# Reading an antibody interface with a Leptospira TRL-like protein

The target is a TRL-like family protein from Leptospira, or possibly one domain of it: METGLTATKEGFSCSISYLGLVAYGDASIEMAQRQGNIKEITSIELETYNFFGIYAKLCTVTRGN

The starting binder is an antibody Fv: VH: QVQLVQSGAEVKKPGASVKVSCKAFGYTLTDYIIHWVRQAPGQGLEWVGWIITLIGFTNYAQKFQGRVTMTRDTSISTAYMELSRLRSDDTAVYYCARDNVNLAALDIWGQGTMVTVSS VL: DIQMTQSPSSVSASVGDRVTIACRASESITRFLNWYQQRPGKAPQLLIYAAKYLHSGVPSRFSGSGSGTDFTLTINSLQPEDFATYYCQQNYSSSVTFGGGTKLEIK

Computed backbone of the complex, before any changes:
Amino acid sequence: METGLTATKEGFSCSISYLGLVAYGDASIEMAQRQGNIKEITSIELETYNFFGIYAKLCTVTRGN
Amino acid sequence: QVQLVQSGAEVKKPGASVKVSCKAFGYTLTDYIIHWVRQAPGQGLEWVGWIITLIGFTNYAQKFQGRVTMTRDTSISTAYMELSRLRSDDTAVYYCARDNVNLAALDIWGQGTMVTVSS
Amino acid sequence: DIQMTQSPSSVSASVGDRVTIACRASESITRFLNWYQQRPGKAPQLLIYAAKYLHSGVPSRFSGSGSGTDFTLTINSLQPEDFATYYCQQNYSSSVTFGGGTKLEIK
Repeated sequence: METGLTATKEGFSCSISYLGLVAYGDASIEMAQRQGNIKEITSIELETYNFFGIYAKLCTVTRGN
Repeated sequence: QVQLVQSGAEVKKPGASVKVSCKAFGYTLTDYIIHWVRQAPGQGLEWVGWIITLIGFTNYAQKFQGRVTMTRDTSISTAYMELSRLRSDDTAVYYCARDNVNLAALDIWGQGTMVTVSS
Repeated sequence: DIQMTQSPSSVSASVGDRVTIACRASESITRFLNWYQQRPGKAPQLLIYAAKYLHSGVPSRFSGSGSGTDFTLTINSLQPEDFATYYCQQNYSSSVTFGGGTKLEIK
């Protein structure tokens, strides 16, 4: 019998910023959850990447069932 | 239906310029970055550059710096790539592709435009 | 620029085989590795993004793995429509690079 504590699905979504002036994408928890087709979230992780403020990525990873 | 439709094939002589168009259908051009990628006959994919369609900011591969210009006309939902001082090794299929930042990937590609440079 | 090295450059296989294609980055690109499929005479199509996520409509026989510098694409139970050229691509830096491609041919 599998418990609901172990994640079986993973979702992912990113946003990018250029020069702090223009941003593209949607790294919200909701978008990452939808991408992974996750009904119940068990964990959320944020990944950030910054290149001297010129170029930045933010990605959200969701895990759940 | 989301798609990118490119202008038709071009035959050019060395030293000339070519301007390829890429029209967006089914989505708002300024919501996405457009990349240009080329492929010489029998060869792999080579990145040329990208344009932030909202503000016109560009980034070109070093190999093309000084010879390529990427522009867009948001009123007709069209991106352009112009390559100048053409030479025979510029003969390739030129693709435009949409960067879907949510995926961090090129999710929609144009059909390609063959540019032939011959004497 | 970040160099992307694919191996092998070509592979012959039969329908039903398992095929693995490798891609190596010259420096860490974390998870930002995409795979594209290009059938003869067609534009490339997105197959896998961020190393392991299947793009919409991609069959589950495709899988991707890896992070950092070493990545693999695996095709389980090869089908006739899978004979194509496969490209890896990094989208870690603002300047994009592609691998040299792997041509998958029918034996």

The site lies mostly on target strands. The heavy chain covers Y18, Y24 and the stretch around C14, while the light chain covers E10, F12, E47, Y49, Y55 and K57. Binder residues are marked heavy or light, and numbering is sequential along each chain.

All structures and binding outcomes here are computed predictions, not measurements. Each trial modifies the running best, and its replacements carry forward only if predicted binding improves.

## Heavy CDR3 and the light-chain loops

What happens when heavy V101W and N102I are combined with light Y53E? The predicted effect is negative. Originally, heavy V101 nestles among target S15, I16, Y24 and G25, heavy N102 hydrogen-bonds to target C14 and D26, and light Y53 hydrogen-bonds to target E10. Crowding by tryptophan or repulsion between glutamates is plausible, but the variant cannot be placed reliably enough to tell.

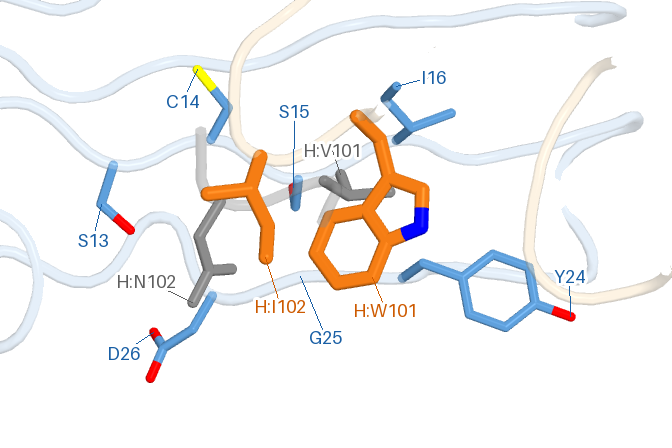
Heavy V101W and N102I are shown near target S13 to I16 and Y24 to D26, with old side chains gray, new ones orange and target residues blue. The close-ups each come from a single predicted structure, whose polar contacts are dashed; the text counts only contacts that most of the models share.

How does heavy Y32Q fare with light R31D? This design is predicted to bind worse. Heavy Y32 only grazes target Y24, whereas light R31 rests on target F12 and forms a salt bridge with E47. Reversing that charge may be the cost, although the new binding geometry is uncertain.

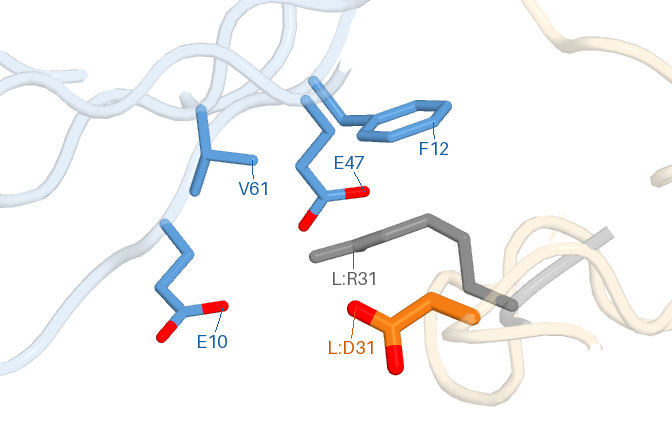
Light R31D is shown with target E10, F12, E47 and V61.

What about heavy I33M, N102V and L103F? They are predicted to be tolerated, with no clear gain. Methionine keeps the contacts with target Y18 and Y24, and phenylalanine stays peripheral. Valine retains the backbone bond to target C14 and trades the bond to D26 for packing against S13, G25, D26 and M31, perhaps an even exchange.

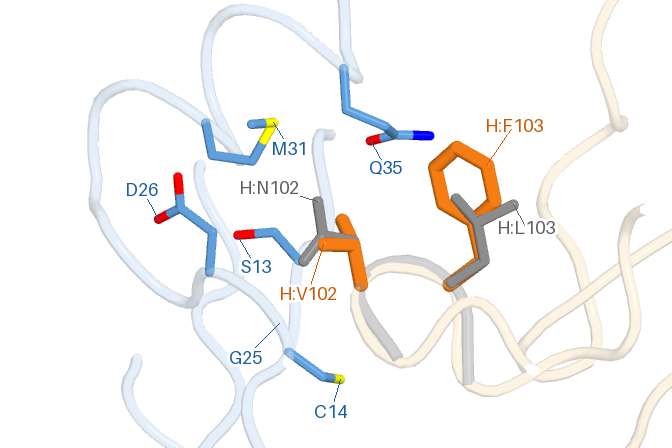
Heavy N102V and L103F appear with target C14, D26, M31 and Q35.

What follows from heavy L54K with light T30S and F32L? The predicted effect is neutral. Heavy K54 gains a backbone hydrogen bond to target Y24, and light S30 bonds to target E47. Both light positions lose their packing against target Y49, which may offset those gains; the leucine lies against target F12 and C59.

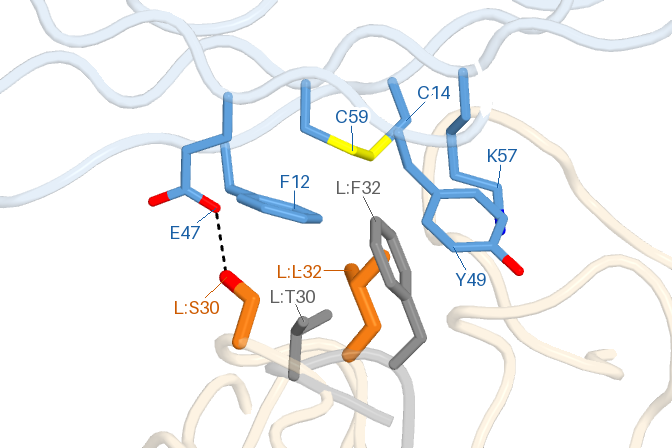
Light F32L and T30S are shown with target F12, E47, Y49, K57 and C59.

And if heavy L54K comes with heavy A104S and light Y92F? The design is predicted to bind better and becomes the running best. Heavy K54 both bonds to and leans on target Y24, while the new hydroxyl of heavy S104 reaches target K57. Light F92 preserves aromatic packing with target Y49 and F51, though a backbone bond to K57 drops out. No single replacement can take the credit.

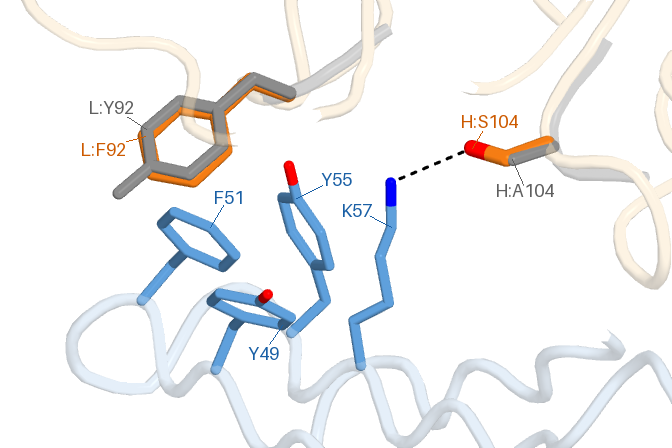
Light Y92F and heavy A104S appear beside target Y49, F51, Y55 and K57.

## Light CDR3 and the heavy-chain loops

Does it matter if light T30S is added and light F92Y restores the tyrosine? Predicted binding is about the same. Light S30 adds a hydrogen bond to target Y49, and light Y92 still meets target Y49 and F51 but lacks the backbone bond to Y55. Either ring seems to suit this aromatic patch.

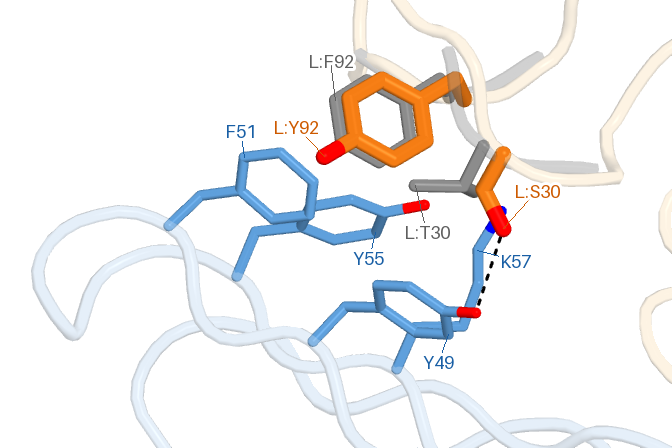
Light F92Y and T30S are shown with target Y49, F51, Y55 and K57.

What do heavy Y32F and K54R do alongside light F92H? Together they are predicted to be damaging. Heavy F32 remains marginal, and heavy R54 exchanges packing on target Y24 for a bond to the A23 backbone. The smaller, more polar light H92 keeps target Y49 but loses F51 and Y55. Reduced packing in both chains may explain the decline.

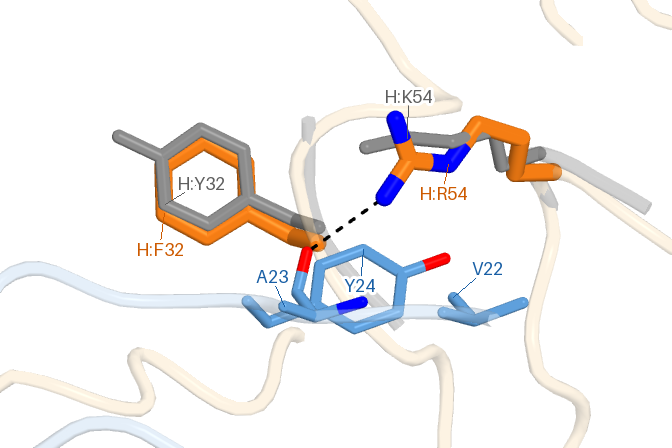
Heavy K54R and Y32F appear with target V22, A23 and Y24.

How does the interface take heavy V101T and light S94K? The pair is predicted to be tolerated. Threonine has nearly the shape of valine and touches the same target residues. Lysine extends to target I54 while keeping the contacts with Y55, without evident benefit.

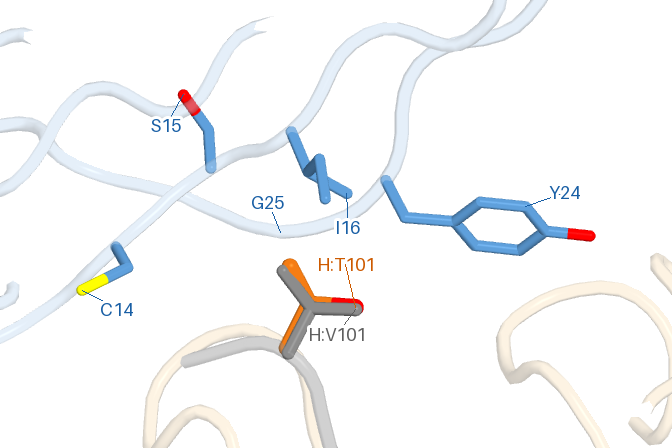
Heavy V101T is shown among target S15, I16, Y24 and G25.

What comes of heavy N102T with light S94M? The predicted effect is strongly positive, and both join the running best. Heavy T102 keeps the bonds to the target C14 and D26 backbones and adds packing against S13, D26 and M31. With a hydroxyl and a methyl group, it plausibly combines the bonding of asparagine with the fit of valine.

Light M94 reaches target I54 and may share the credit. Elsewhere, heavy T53 gains a bond to target Y24, while heavy S104 and light Y49 lose theirs to target K57 and Q35.

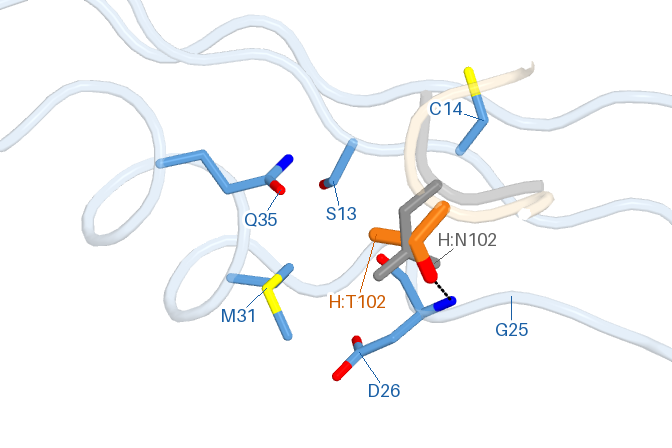
Heavy N102T is shown with target S13, C14, D26 and M31.

## Around target Y18, M31 and K57

What is the effect of heavy F57G with light S95P? The variant is predicted to bind worse. Neither position holds a steady target contact before or after, so direct contacts do not explain this. Glycine loosens a backbone and proline constrains it, and altered loops might be why heavy I33 and W50 lose target Y18.

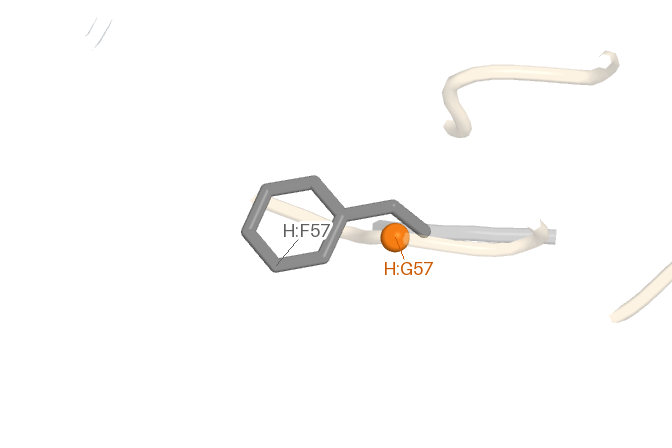
Heavy F57G is shown with no target residue near enough to draw.

Where do heavy I33Y and light T30I, both in CDR1 loops, lead? Their predicted effect is negative. Heavy Y33 keeps target Y24 but touches I16 in place of Y18, and heavy T102 loses its packing against target D26. Light I30 still meets target Y49. The ring may fit poorly, though the replacements are not tested separately.

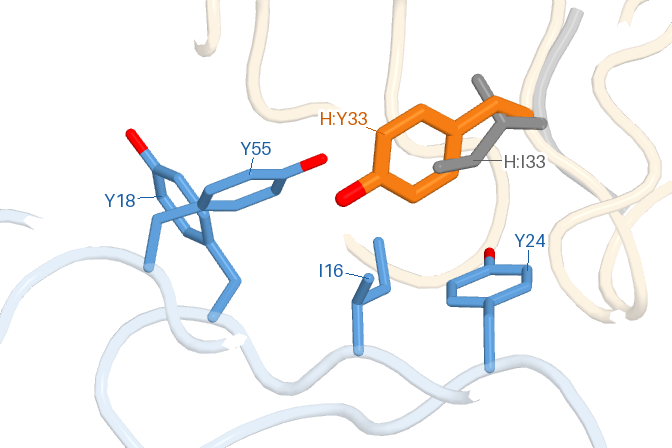
Heavy I33Y appears with target I16, Y18, Y24 and Y55.

What if heavy T102M is paired with light F32D? This design is predicted to bind far worse. Methionine keeps the backbone bond to target C14 but loses S13 and the bond to D26. Aspartate forms a salt bridge with target K57 at the expense of the ring's packing against Y49, K57 and C59. The new charge pair apparently cannot repay the combined losses.

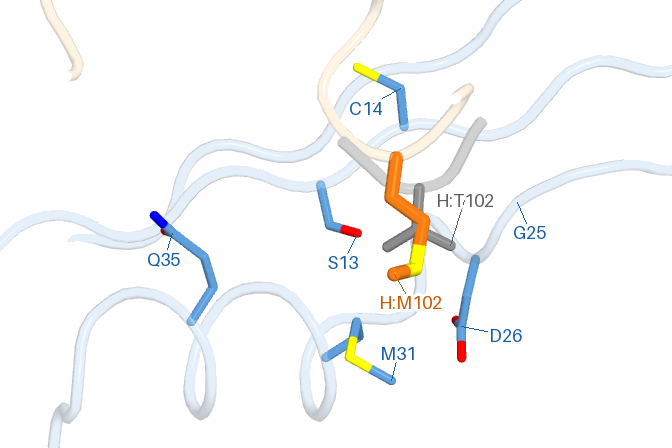
Heavy T102M is shown with target S13, C14, G25, D26 and M31.

How do light F32L, N91D and F92Y work together? They are predicted to be damaging. Light D91 adds a salt bridge to target K57, but light L32 loses target K57 and C59, and light Y92 loses target F51. Both leucine and tyrosine appear in earlier neutral trials, so the fault may lie with the aspartate or with this particular combination.

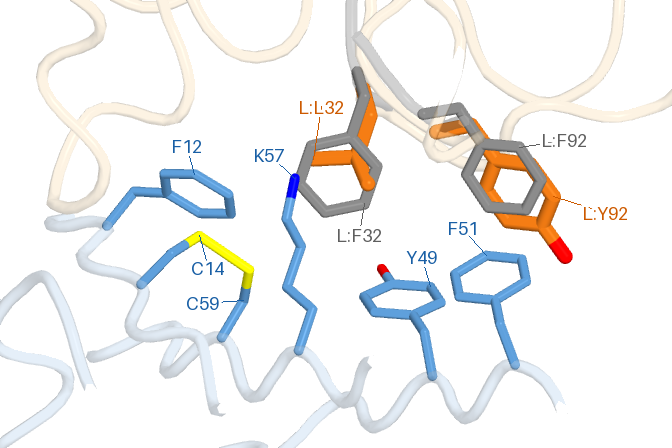
Light F32L and F92Y appear with target Y49, F51, K57 and C59.

What happens with the CDR3 neighbours heavy T102Y and L103H? The predicted effect is strongly negative. Histidine gains packing against target Q35, but tyrosine gives up target S13 and the bond to D26. Heavy V101 also loses target S15, and heavy T30 and T53 lose bonds to target Y24. This suggests that a bulky residue at heavy 102 displaces the surrounding loops.

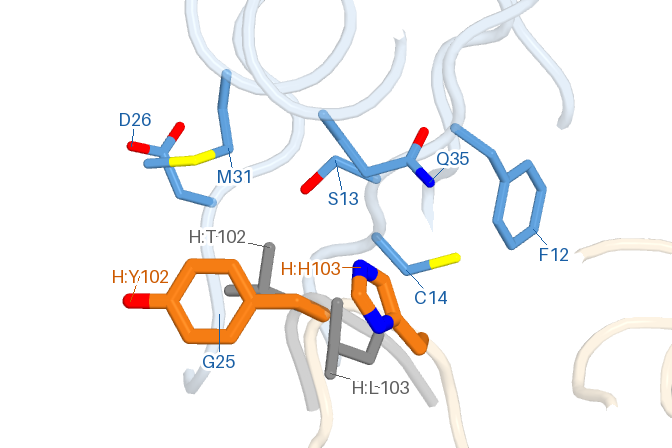
Heavy T102Y and L103H are shown with target S13, C14, D26, M31 and Q35.

## Around target Y24, Y49 and F12

What results from heavy I33P with light T30S and M94S? The set is predicted to be tolerated. Proline keeps target Y24 but loses Y18, and light S94 loses target I54 and the backbone bond to Y55. Light S30 bonds to target Y49, possibly compensating. Since the methionine can go here, heavy T102 looks the likelier source of the earlier large gain.

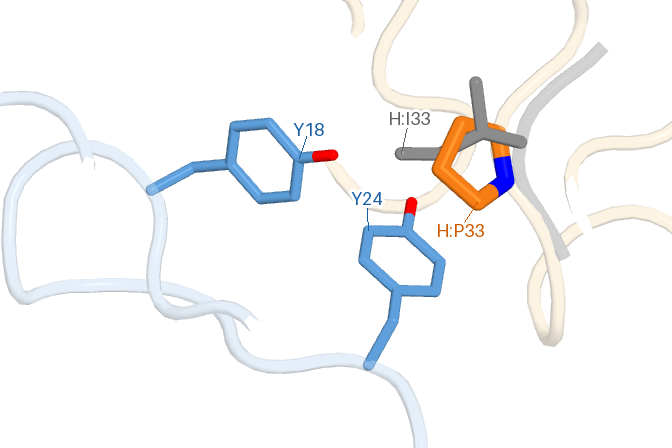
Heavy I33P appears beside target Y18 and Y24.

And what of light T30S with light S93T? The pair is predicted to be advantageous and enters the running best. Light S30 adds a hydrogen bond to target Y49 while staying packed against it, and light T93 only brushes target F51 and Y55. Earlier trials containing light S30 are neutral, so threonine or the pairing may matter, but these faint contacts do not show how.

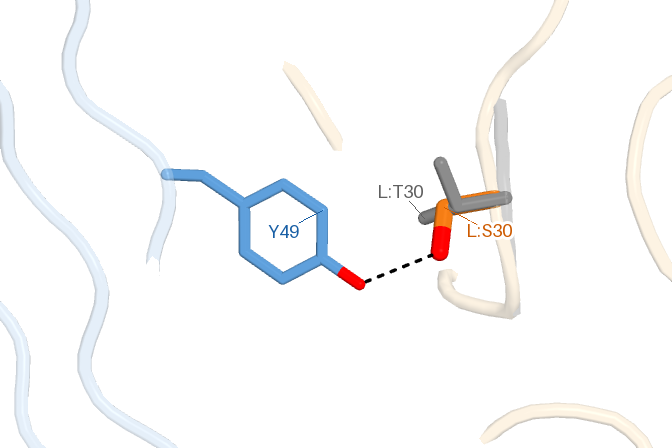
Light T30S is shown beside target Y49.

How do two phenylalanines, heavy I33F and light Y53F, fare? The design is predicted to bind worse. Heavy F33 shifts from target Y18 to I16, just as tyrosine does there. Light F53 still rests against target E10 and F12, but has no hydroxyl to bond with E10. Either change could be responsible.

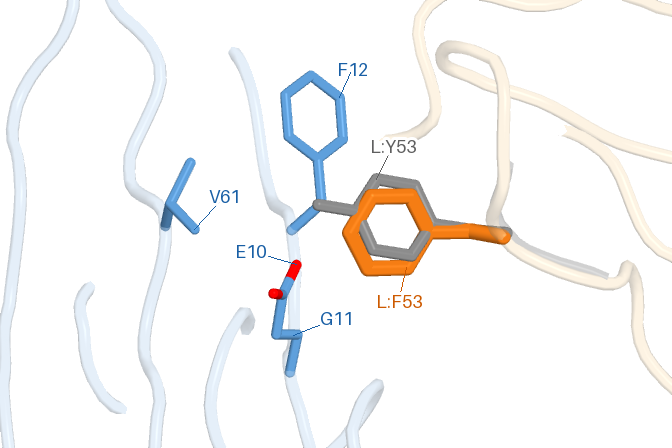
Light Y53F appears with target E10, G11, F12 and V61.

What do light Y49S, in the framework, and light F92M do? Their predicted effect is neutral, so the running best stands. Light S49 loses contact with target F12, while light M92 maintains packing against target Y49 and F51. A flexible hydrophobic side chain can apparently stand in for that ring.

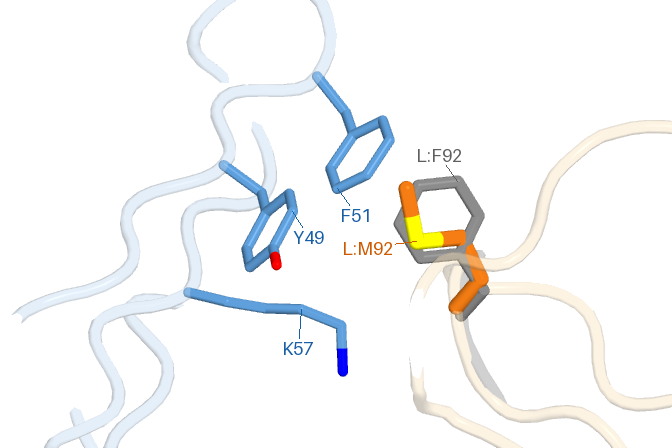
Light F92M is shown with target Y49, F51 and K57.

## What the target asks of a binder

The overall best design carries heavy L54K, N102T and A104S with light T30S, Y92F, S93T and S94M. It is predicted to bind far better than the start, and its interface is modelled with confidence.

Its sequence is: VH: QVQLVQSGAEVKKPGASVKVSCKAFGYTLTDYIIHWVRQAPGQGLEWVGWIITKIGFTNYAQKFQGRVTMTRDTSISTAYMELSRLRSDDTAVYYCARDNVTLSALDIWGQGTMVTVSS VL: DIQMTQSPSSVSASVGDRVTIACRASESISRFLNWYQQRPGKAPQLLIYAAKYLHSGVPSRFSGSGSGTDFTLTINSLQPEDFATYYCQQNFTMSVTFGGGTKLEIK

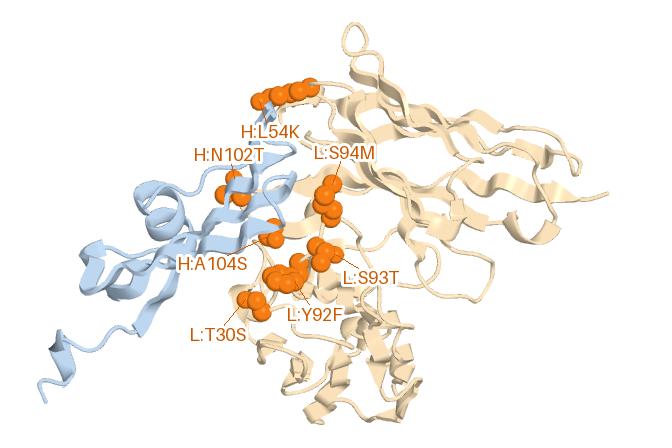
The whole final complex shows the target in pale blue and the binder in pale orange, with side chains that differ from the start as orange spheres.

Because replacements always come in groups, preferences at single positions are inferences. In heavy CDR3, the predictions favor compact, branched side chains: valine or threonine at 101, and threonine at 102 to pack and hydrogen-bond around target C14, D26 and M31. Target Y18 and Y24 are covered by heavy I33, W50, I52 and K54, with non-aromatic residues preferred at heavy 33.

On the light chain, they favor R31, K52 and Y53 as charged or hydrogen-bonding partners for target E47 and E10. Around target Y49 and F51, they favor a small hydroxyl at light 30, phenylalanine at light 32, and a sizeable hydrophobic residue at light 92.

The predictions argue against bulk at heavy 101 and 102, acidic residues at light 31, 32, 53 and 91, histidine at light 92, and glycine at heavy 57 paired with proline at light 95. They also favor keeping existing packing over trading it for a salt bridge to target K57.